Side-chain swaps in a nanobody designed against toxin HicA

The target is the toxin HicA from the Patescibacteria group.

Target sequence: MGTKHKLFGSLTLFEALMKLGFSTDEHQKGSHVKLYPPKSHKIPKGVMPFQIVQIGKKQFDRHECSRYISELVQKGFDRKKIKEAIEQCK

Starting nanobody, numbered sequentially rather than by an antibody scheme: EVQLVESGGGLVQPGRSLTLSCAASGSSSRLEFDGWYRQAPGKQRELVAAILDDDTKYADSVKGRFTISRDNAKNSIYLQMNSLRPEDTALYYCARHDIRRKGAIYWGQGTQVTVSS

Modelled complex:
Amino acid sequence: MGTKHKLFGSLTLFEALMKLGFSTDEHQKGSHVKLYPPKSHKIPKGVMPFQIVQIGKKQFDRHECSRYISELVQKGFDRKKIKEAIEQCK
Amino acid sequence: EVQLVESGGGLVQPGRSLTLSCAASGSSSRLEFDGWYRQAPGKQRELVAAILDDDTKYADSVKGRFTISRDNAKNSIYLQMNSLRPEDTALYYCARHDIRRKGAIYWGQGTQVTVSS
């Protein structure tokens, strides 16, 4: 995330994940929701097959932003493409 | 399948206000990412305001003047536009991003807003 003030919040992350093909069930409750990668995306063995996203955060702190990106990389998404999707949604 | 119908556009003088409405059909969810976009002649469509659950964001050019809101009971999205300027002249579209279908985007036909003396 560096020195460029590139932090993001729930709205931006949610939009970026939609662009990456994530989806969800109709019945989601509470501030934390599960988003599932597209079926065509291969999830590495032993990795959680969904991404938890906290809704309602105007902006995540630096640690939270880094964690979200790391979790998506662990699911087999390219770090550069993740950052690009997030930047396009700002 | 979602259908979106905008209304509320028109010709107004600078400094006046308008409220745009977007009626959505079909089922709804609190996790729908809804937005208002605008496109002026010869320009690219730009995001004006977006809403997800209770969170909102705005283009810098409209912050403090425009307010997006959603009424889940009526399945409707609104844009309150205050202190209108000639540069706000554009065709305004509402859009709904349906996360349940790979982020499918549904667009309305648009409603024209013209701000002119």
């Amino acid at each position: 995330m560096g020195t460029k003030h590139k932090l993001f919040g729930s709205l931006t992350l949610f939009e970026a994940l939609m662009k990456l093909g994530f989806s969800t069930d109709e019945h989601q409750k509470g501030s934390h929701v599960k988003l599932y990668p597209p079926k065509s995306h291969k999830i590495p063995k032993g990795v959680m097959p969904f991404q938890i996203v906290q809704i309602g955060k105007k902006q995540f702190d630096r640690h939270e932003c880094s964690r979200y990106i790391s979790e998506l990389v662990q699911k087999g998404f390219d770090r550069k493409k993740i950052k690009e999707a997030i930047e396009q949604c700002k | 399948e979602v259908q979106l119908v905008e209304s509320g556009g028109g010709l107004v003088q600078p400094g006046r206000s308008l409220t745009l409405s977007c009626a959505a059909s079909g089922s709804s969810s609190r996790l729908e990412f809804d937005g208002w976009y605008r496109q002026a002649p010869g320009k690219q469509r730009e995001l004006v305001a977006a809403i997800l659950d209770d969170d909102t964001k705005y283009a810098d050019s409209v912050k403090g003047r425009f307010t997006i809101s959603r009424d889940n009971a009526k399945n409707s999205i609104y844009l309150q536009m205050n202190s209108l300027r000639p540069e706000d002249t554009a065709l305004y579209y509402c859009a709904r991003h349906d996360i349940r279908r790979k982020g499918a985007i549904y667009w309305g036909q648009g409603t024209q807003v013209t701000v002119s003396s």

All structures and binding effects described here come from computation, and none has been measured.

1. The first mutant carries F33V in CDR1. The starting design has no reliably predicted position on HicA, so no contacts can be assigned to its Phe33. The mutant comes out behind in the prediction. It too lacks a dependable placement, which leaves the loss unexplained, and the starting design remains the current lead.

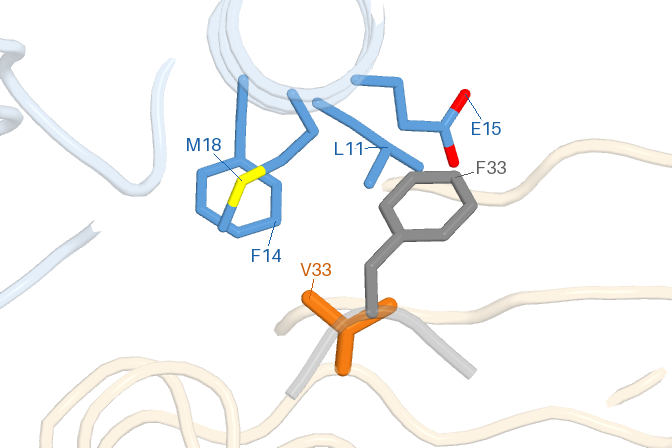
F33V, with the old side chain in gray, the new one in orange, and target residues Leu11, Phe14, Glu15 and Met18 in blue. Each close-up shows one of several predicted models, with close polar atoms joined by dashes; the text counts only contacts that most of the models share.

2. L52N in CDR2 is combined with H97L and I99Y in CDR3, again at positions with no known partners. By the model, this mutant is less likely to bind than the starting design, and it is set aside. Its position on the target is also uncertain, so the decline cannot be traced to any contact or single swap.

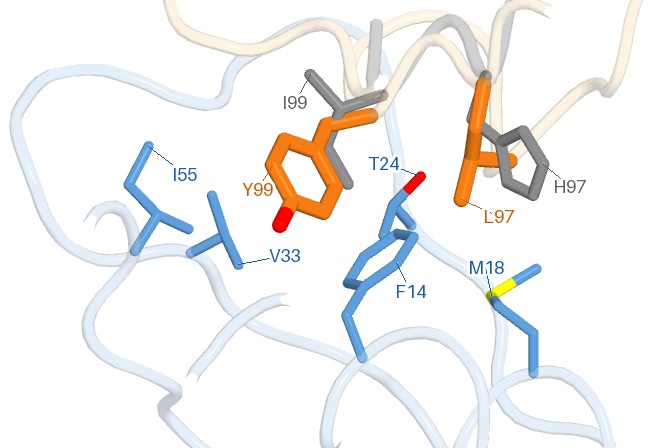
I99Y and H97L in superimposed designs, near target Phe14, Met18 and Thr24.

3. D98E, I99S and K102V alter CDR3 of the starting design, whose contacts are undefined. The mutant comes out ahead in the prediction and becomes the current lead, carrying all three swaps forward. The nanobody now has a defined placement: its Ser99 forms a backbone-to-backbone hydrogen bond with target Thr24, Val102 rests against target Gly21, and Glu98 grazes target Met18. Smaller side chains at 99 and 102 may let the loop approach the target, although the swaps cannot be credited separately.

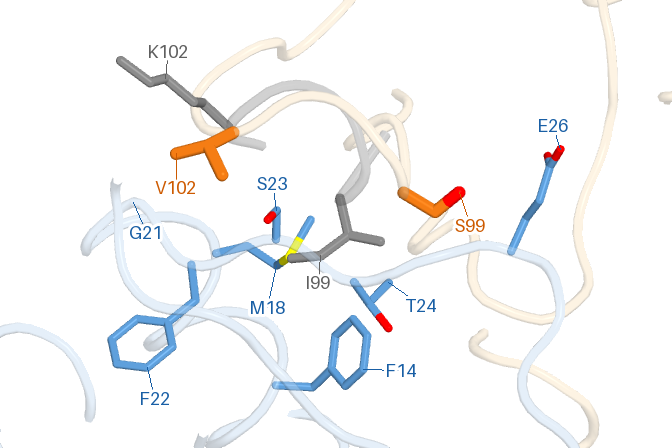
I99S and K102V beside target Phe14, Met18, Gly21 and Thr24.

4. D55K and R100N each replace a charged residue. Binder Asp55 forms a salt bridge with target Lys58 and touches target Leu11 and Gly56, while binder Arg100 pairs with target Glu26. The model finds this mutant far less likely to bind than the current lead and cannot place it with confidence. Charge is a plausible cause, since one swap sets a lysine near a lysine and the other deprives a glutamate of its positive partner.

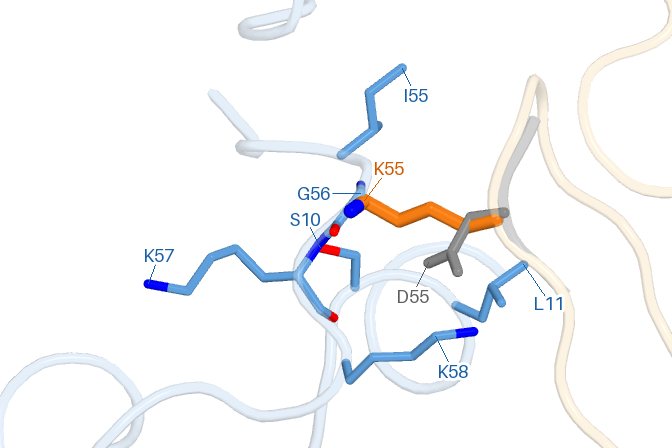
D55K in superimposed designs, with target Leu11, Gly56 and Lys58.

5. S29R puts a long, positive side chain in place of a CDR1 serine that only brushes target Glu26. The mutant falls far behind in the prediction, and no clear binding arrangement remains. So faint a contact does not explain the loss. Arginine may be too bulky for this part of the loop, despite the nearby negative charge.

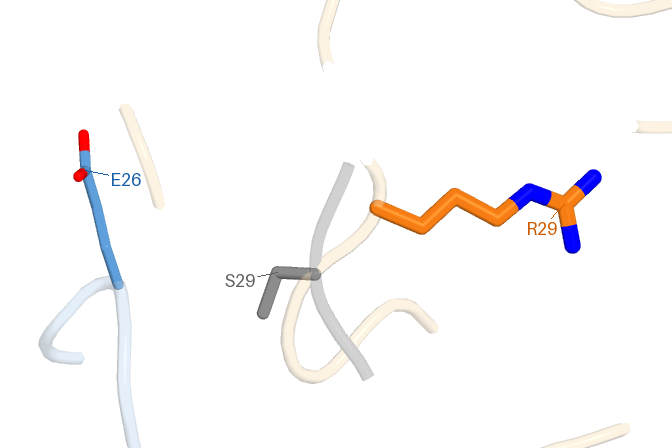
S29R next to target Glu26.

6. K57E reverses a charge in CDR2. Binder Lys57 lies against target Leu11, forms a salt bridge with target Glu15, and hydrogen-bonds to the target's Thr12 and Cys89 backbone. Binding becomes far less likely by the model, which no longer settles on a complex. Glutamate would probably repel Glu15, and it cannot donate hydrogen bonds as lysine does.

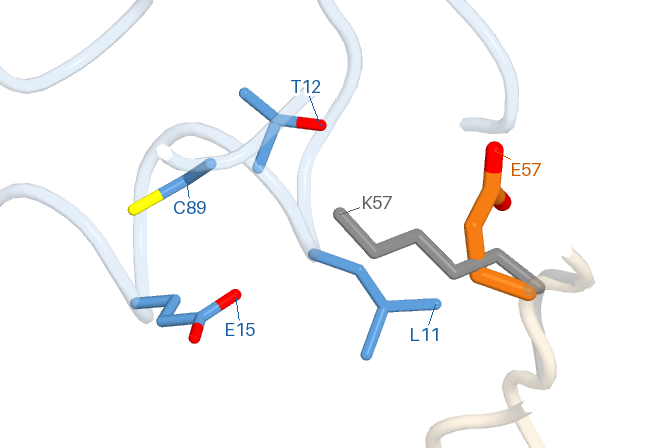
K57E in superimposed designs, with target Leu11, Thr12, Glu15 and Cys89.

7. L31H and L52G replace two binder leucines. Leu31 touches target Thr24 and Val33, and Leu52 sits against the hydrophobic patch formed by target Leu11, Phe14 and Ile55. The prediction puts the mutant far behind, without a reliable placement. Histidine is more polar than leucine and glycine has no side chain, so either swap could spoil the nonpolar packing.

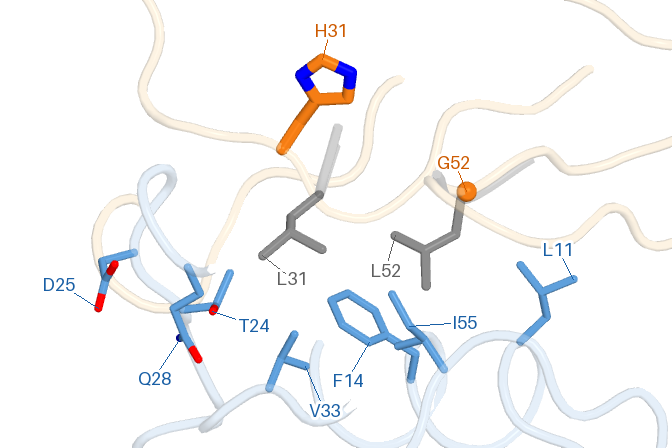
L31H and L52G in superimposed designs, with target Leu11, Phe14, Thr24, Val33 and Ile55.

8. R100S changes only the binder arginine that lies along target Glu26 and forms a salt bridge with it. This mutant is far less likely to bind, by the model, and its orientation becomes uncertain. Serine is short and neutral, so the loss suggests that the reach or charge of arginine helps hold CDR3 on the target.

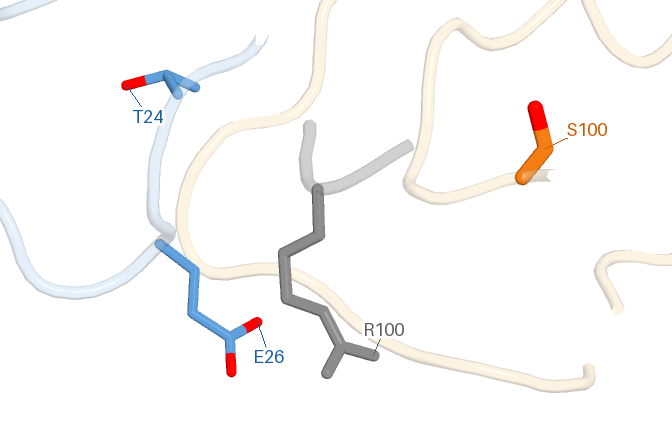
R100S in superimposed designs, near target Thr24 and Glu26.

9. K57R, S99G and R100K all preserve charge. In the current lead, Lys57 meets target Leu11, Thr12, Glu15 and Cys89, Ser99 pairs with the backbone of target Thr24, and Arg100 pairs with target Glu26. The mutant comes out far behind in the prediction and has no trustworthy interface. The exact shapes of the basic side chains may matter, or glycine may make CDR3 too flexible.

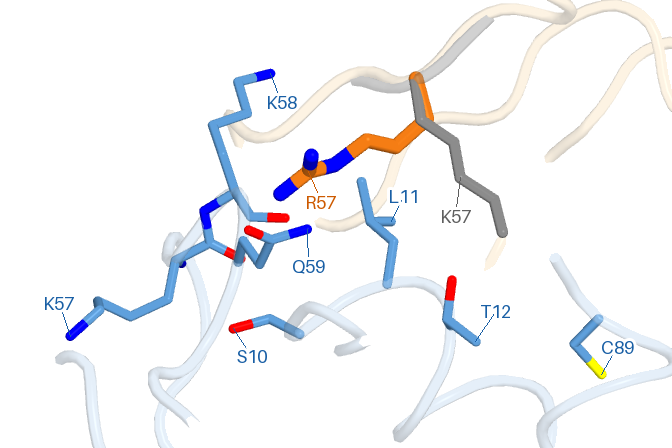
K57R in superimposed designs, with target Leu11, Thr12 and Cys89.

10. D53S shortens and neutralizes a CDR2 aspartate that rests against target Ile55. The model rates the mutant far less likely to bind and finds no convincing position for it. That packing contact hardly accounts for so large an effect. The aspartate may also help shape CDR2, as aspartates often do in turns.

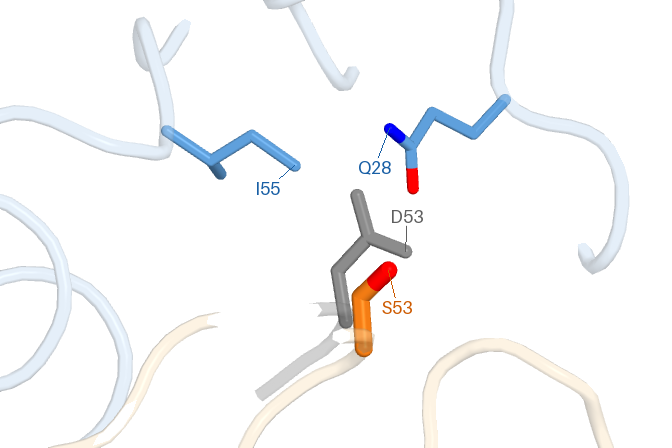
D53S beside target Gln28 and Ile55.

11. L31F, L52Y and R100P are made together. Binder Leu31 contacts target Thr24 and Val33, Leu52 contacts target Leu11, Phe14 and Ile55, and Arg100 pairs with target Glu26. In the prediction this mutant lands far behind, with no settled placement. The aromatic rings may be too large for the leucine sites, but replacing Arg100 was already costly in mutant 8, so they cannot be judged separately.

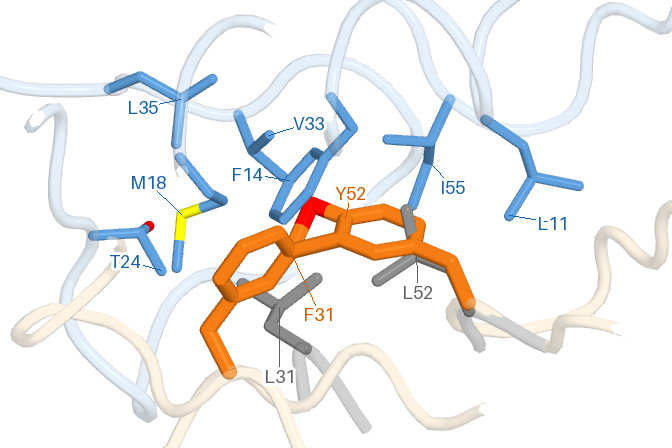
L52Y and L31F in superimposed designs, with target Leu11, Phe14, Val33 and Ile55.

12. F33N puts a small amide in place of the binder ring that lies against target Leu11, Phe14 and Glu15. By the model, the mutant is far less likely to bind, and its contacts cannot be assigned. A polar side chain probably suits this largely hydrophobic surface poorly, because it must shed water with little in return.

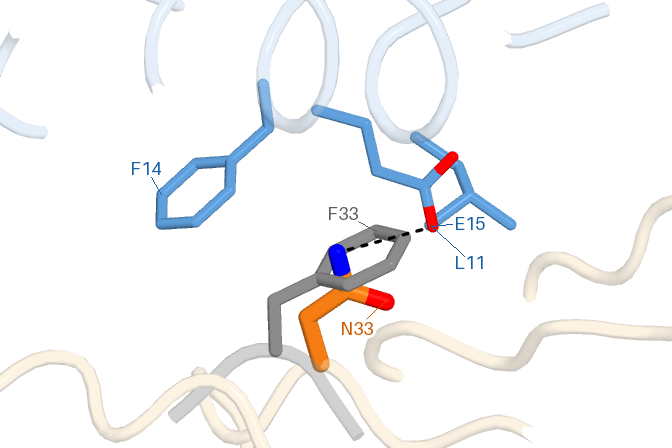
F33N with target Leu11, Phe14 and Glu15.

13. R30H changes a CDR1 arginine that runs along target Lys29 and hydrogen-bonds to the backbone of target Gln28 and Gly30. The mutant comes out far behind in the prediction, and the complex is no longer well defined. Histidine is shorter and mostly neutral, and probably cannot reach the same backbone carbonyls.

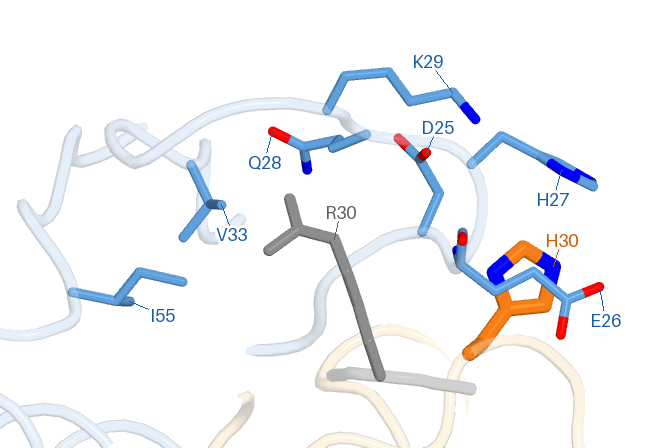
R30H in superimposed designs, near target Glu26, Gln28 and Lys29.

14. S29P and E98P introduce prolines where binder Ser29 lightly touches target Glu26 and binder Glu98 skims target Met18. Binding is far less likely by the model, which gives no dependable placement. These marginal contacts offer little explanation. Proline restricts the backbone and removes its amide hydrogen, so either loop may be distorted.

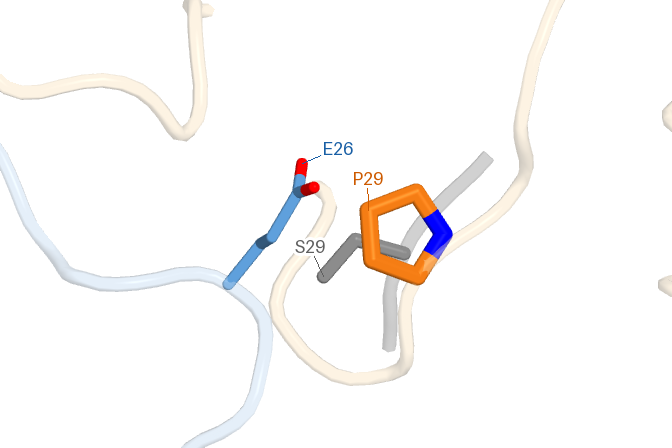
S29P next to target Glu26.

15. F33V is now made in the current lead, still mutant 3, where Phe33 contacts target Leu11, Phe14 and Glu15. The mutant comes out far ahead in the prediction and becomes the current lead. Binder Val33 meets target Phe14, Glu15 and Met18. Elsewhere, binder Ala50 reaches target Leu11, Leu31 reaches target Gln28, and Thr56 gains a hydrogen bond to target Lys58. The hydrogen bonds from binder Tyr37 to target Glu15 and from binder Lys57 to target Thr12 disappear, as does the contact of Asp55 with target Leu11. A smaller side chain that is still hydrophobic may let the surfaces settle together better. The same swap fell behind in mutant 1, so its benefit appears to depend on the altered CDR3.

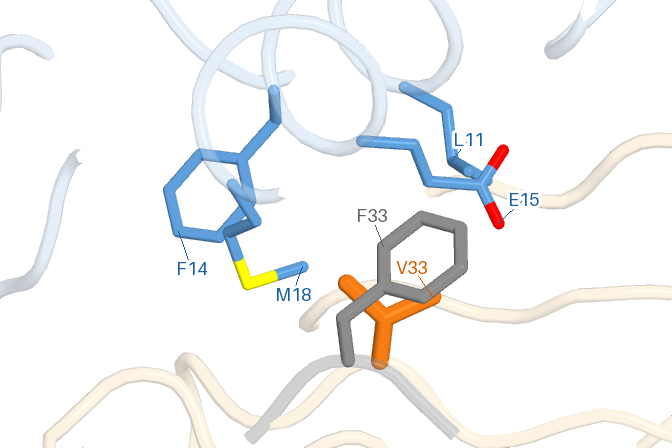
F33V with target Leu11, Phe14, Glu15 and Met18.

16. S99Y enlarges a binder serine that now lies against target Phe14 and Thr24 and hydrogen-bonds to that threonine through both backbone and side chain. The model makes this mutant far less likely to bind than the current lead. Tyr99 still touches Thr24 and pairs with its backbone, but loses the other hydrogen bonds and the Phe14 contact. Binder Val33 shifts from target Met18 to Leu11, and Ala50 and Leu31 lose their recently gained contacts, although Asp55 gains a hydrogen bond to the backbone of target Gly56. The ring seems too large for the site and may displace the wider interface.

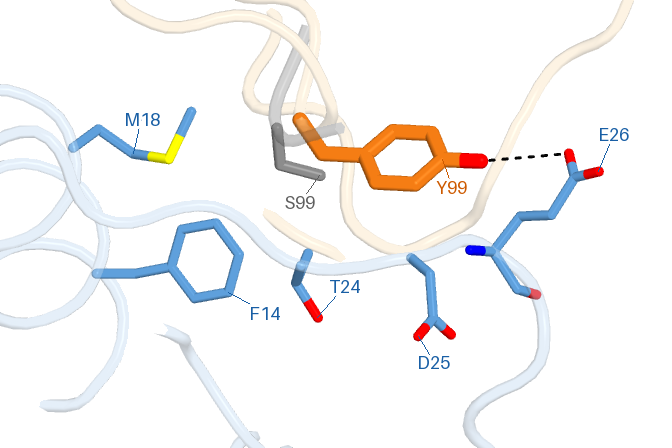
S99Y beside target Phe14, Met18 and Thr24.

17. E32D shortens a binder residue with no persistent target contact, while D55N neutralizes the aspartate that touches target Gly56 and pairs with target Lys58. This mutant is more likely to bind, by the model, and becomes the current lead with both swaps. Asn55 stays against Gly56 and trades the salt bridge for hydrogen bonds to the backbone of target Ile55 and Lys57. The binder's own Lys57 regains its bond to target Thr12, Arg100 adds a contact with target Asp25, and Leu31 leaves target Gln28. Unlike aspartate, asparagine can donate hydrogen bonds to backbone carbonyls, which may explain the gain, though E32D could also contribute.

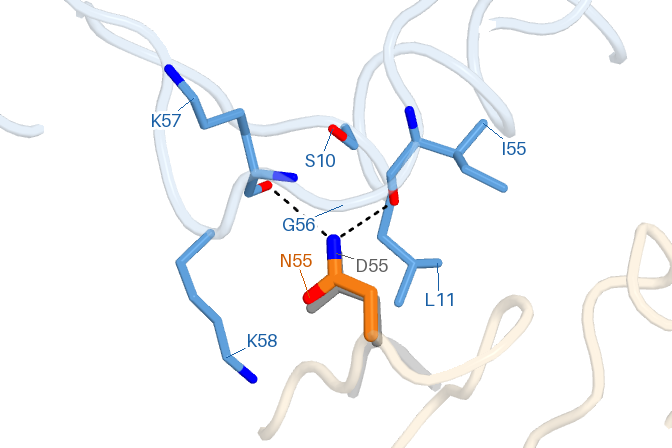
D55N with target Ile55, Gly56, Lys57 and Lys58.

18. T56R replaces a CDR2 threonine that hydrogen-bonds to target Lys58 through both backbone and side chain. The mutant comes out about level in the prediction, and the current lead is retained. Arg56 keeps only the backbone bond, which suggests that the threonine hydroxyl adds little.

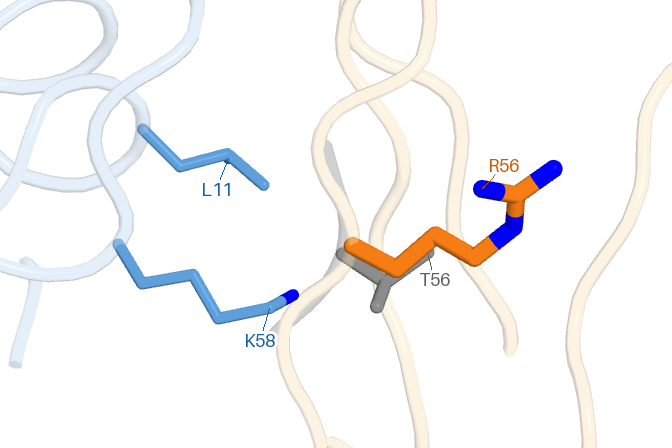
T56R near target Leu11 and Lys58.

19. N55Y puts an aromatic ring where binder Asn55 touches target Gly56 and bonds to the backbone of target Ile55 and Lys57. The prediction places this mutant behind the current lead. Tyr55 keeps the Gly56 contact but loses those hydrogen bonds, and binder Thr56 loses its side-chain bond to target Lys58. A compact amide appears to match this stretch of backbone better than a bulky ring.

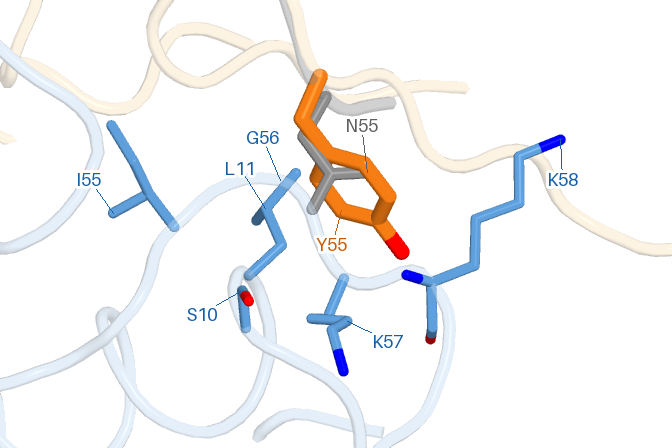
N55Y with target Ile55, Gly56, Lys57 and Lys58.

The best design overall is mutant 17, which carries E32D, F33V, D55N, D98E, I99S and K102V. By the model it is far more likely to bind than the starting nanobody, and its interface is predicted with confidence.

Final sequence: EVQLVESGGGLVQPGRSLTLSCAASGSSSRLDVDGWYRQAPGKQRELVAAILDDNTKYADSVKGRFTISRDNAKNSIYLQMNSLRPEDTALYYCARHESRRVGAIYWGQGTQVTVSS

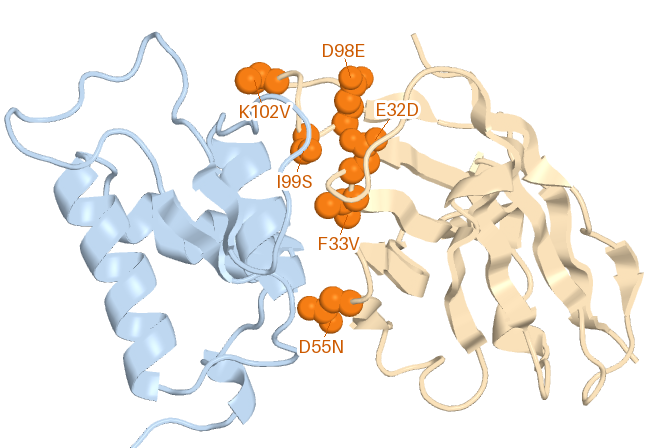
The final complex, with HicA in pale blue, the nanobody in pale orange, and the side chains that differ from the start as orange spheres.

The predictions favor a binder that covers the target's Leu11, Phe14, Met18 and Ile55 with hydrophobic side chains of modest size. Binder Val33, Ala50 and Leu52 fill this role, while Leu31 covers the target's Val33. Valine is preferred to phenylalanine at binder position 33 only with the altered CDR3. In that loop, a small, polar Ser99 bonds to target Thr24, Val102 meets target Gly21, and His97 contacts target Glu15 and Met18.

Around this center, the predictions favor polar side chains of the right reach: binder Arg30 for the backbone of target Gln28 and Gly30, Arg100 for target Glu26, Lys57 for target Thr12 and Cys89, and Asn55 for the backbone on either side of target Gly56. Binder Ser29 and Asp53 are best kept despite their sparse contacts, whereas position 56 tolerates arginine.

The swaps to avoid, by the model, are those that put a bulky ring at binder position 55 or 99, a polar amide at 33, a negative charge at 57, or a shorter side chain at 30 or 100. Mutants with proline or glycine in the loops also fare poorly in the prediction, though each carries more than one swap.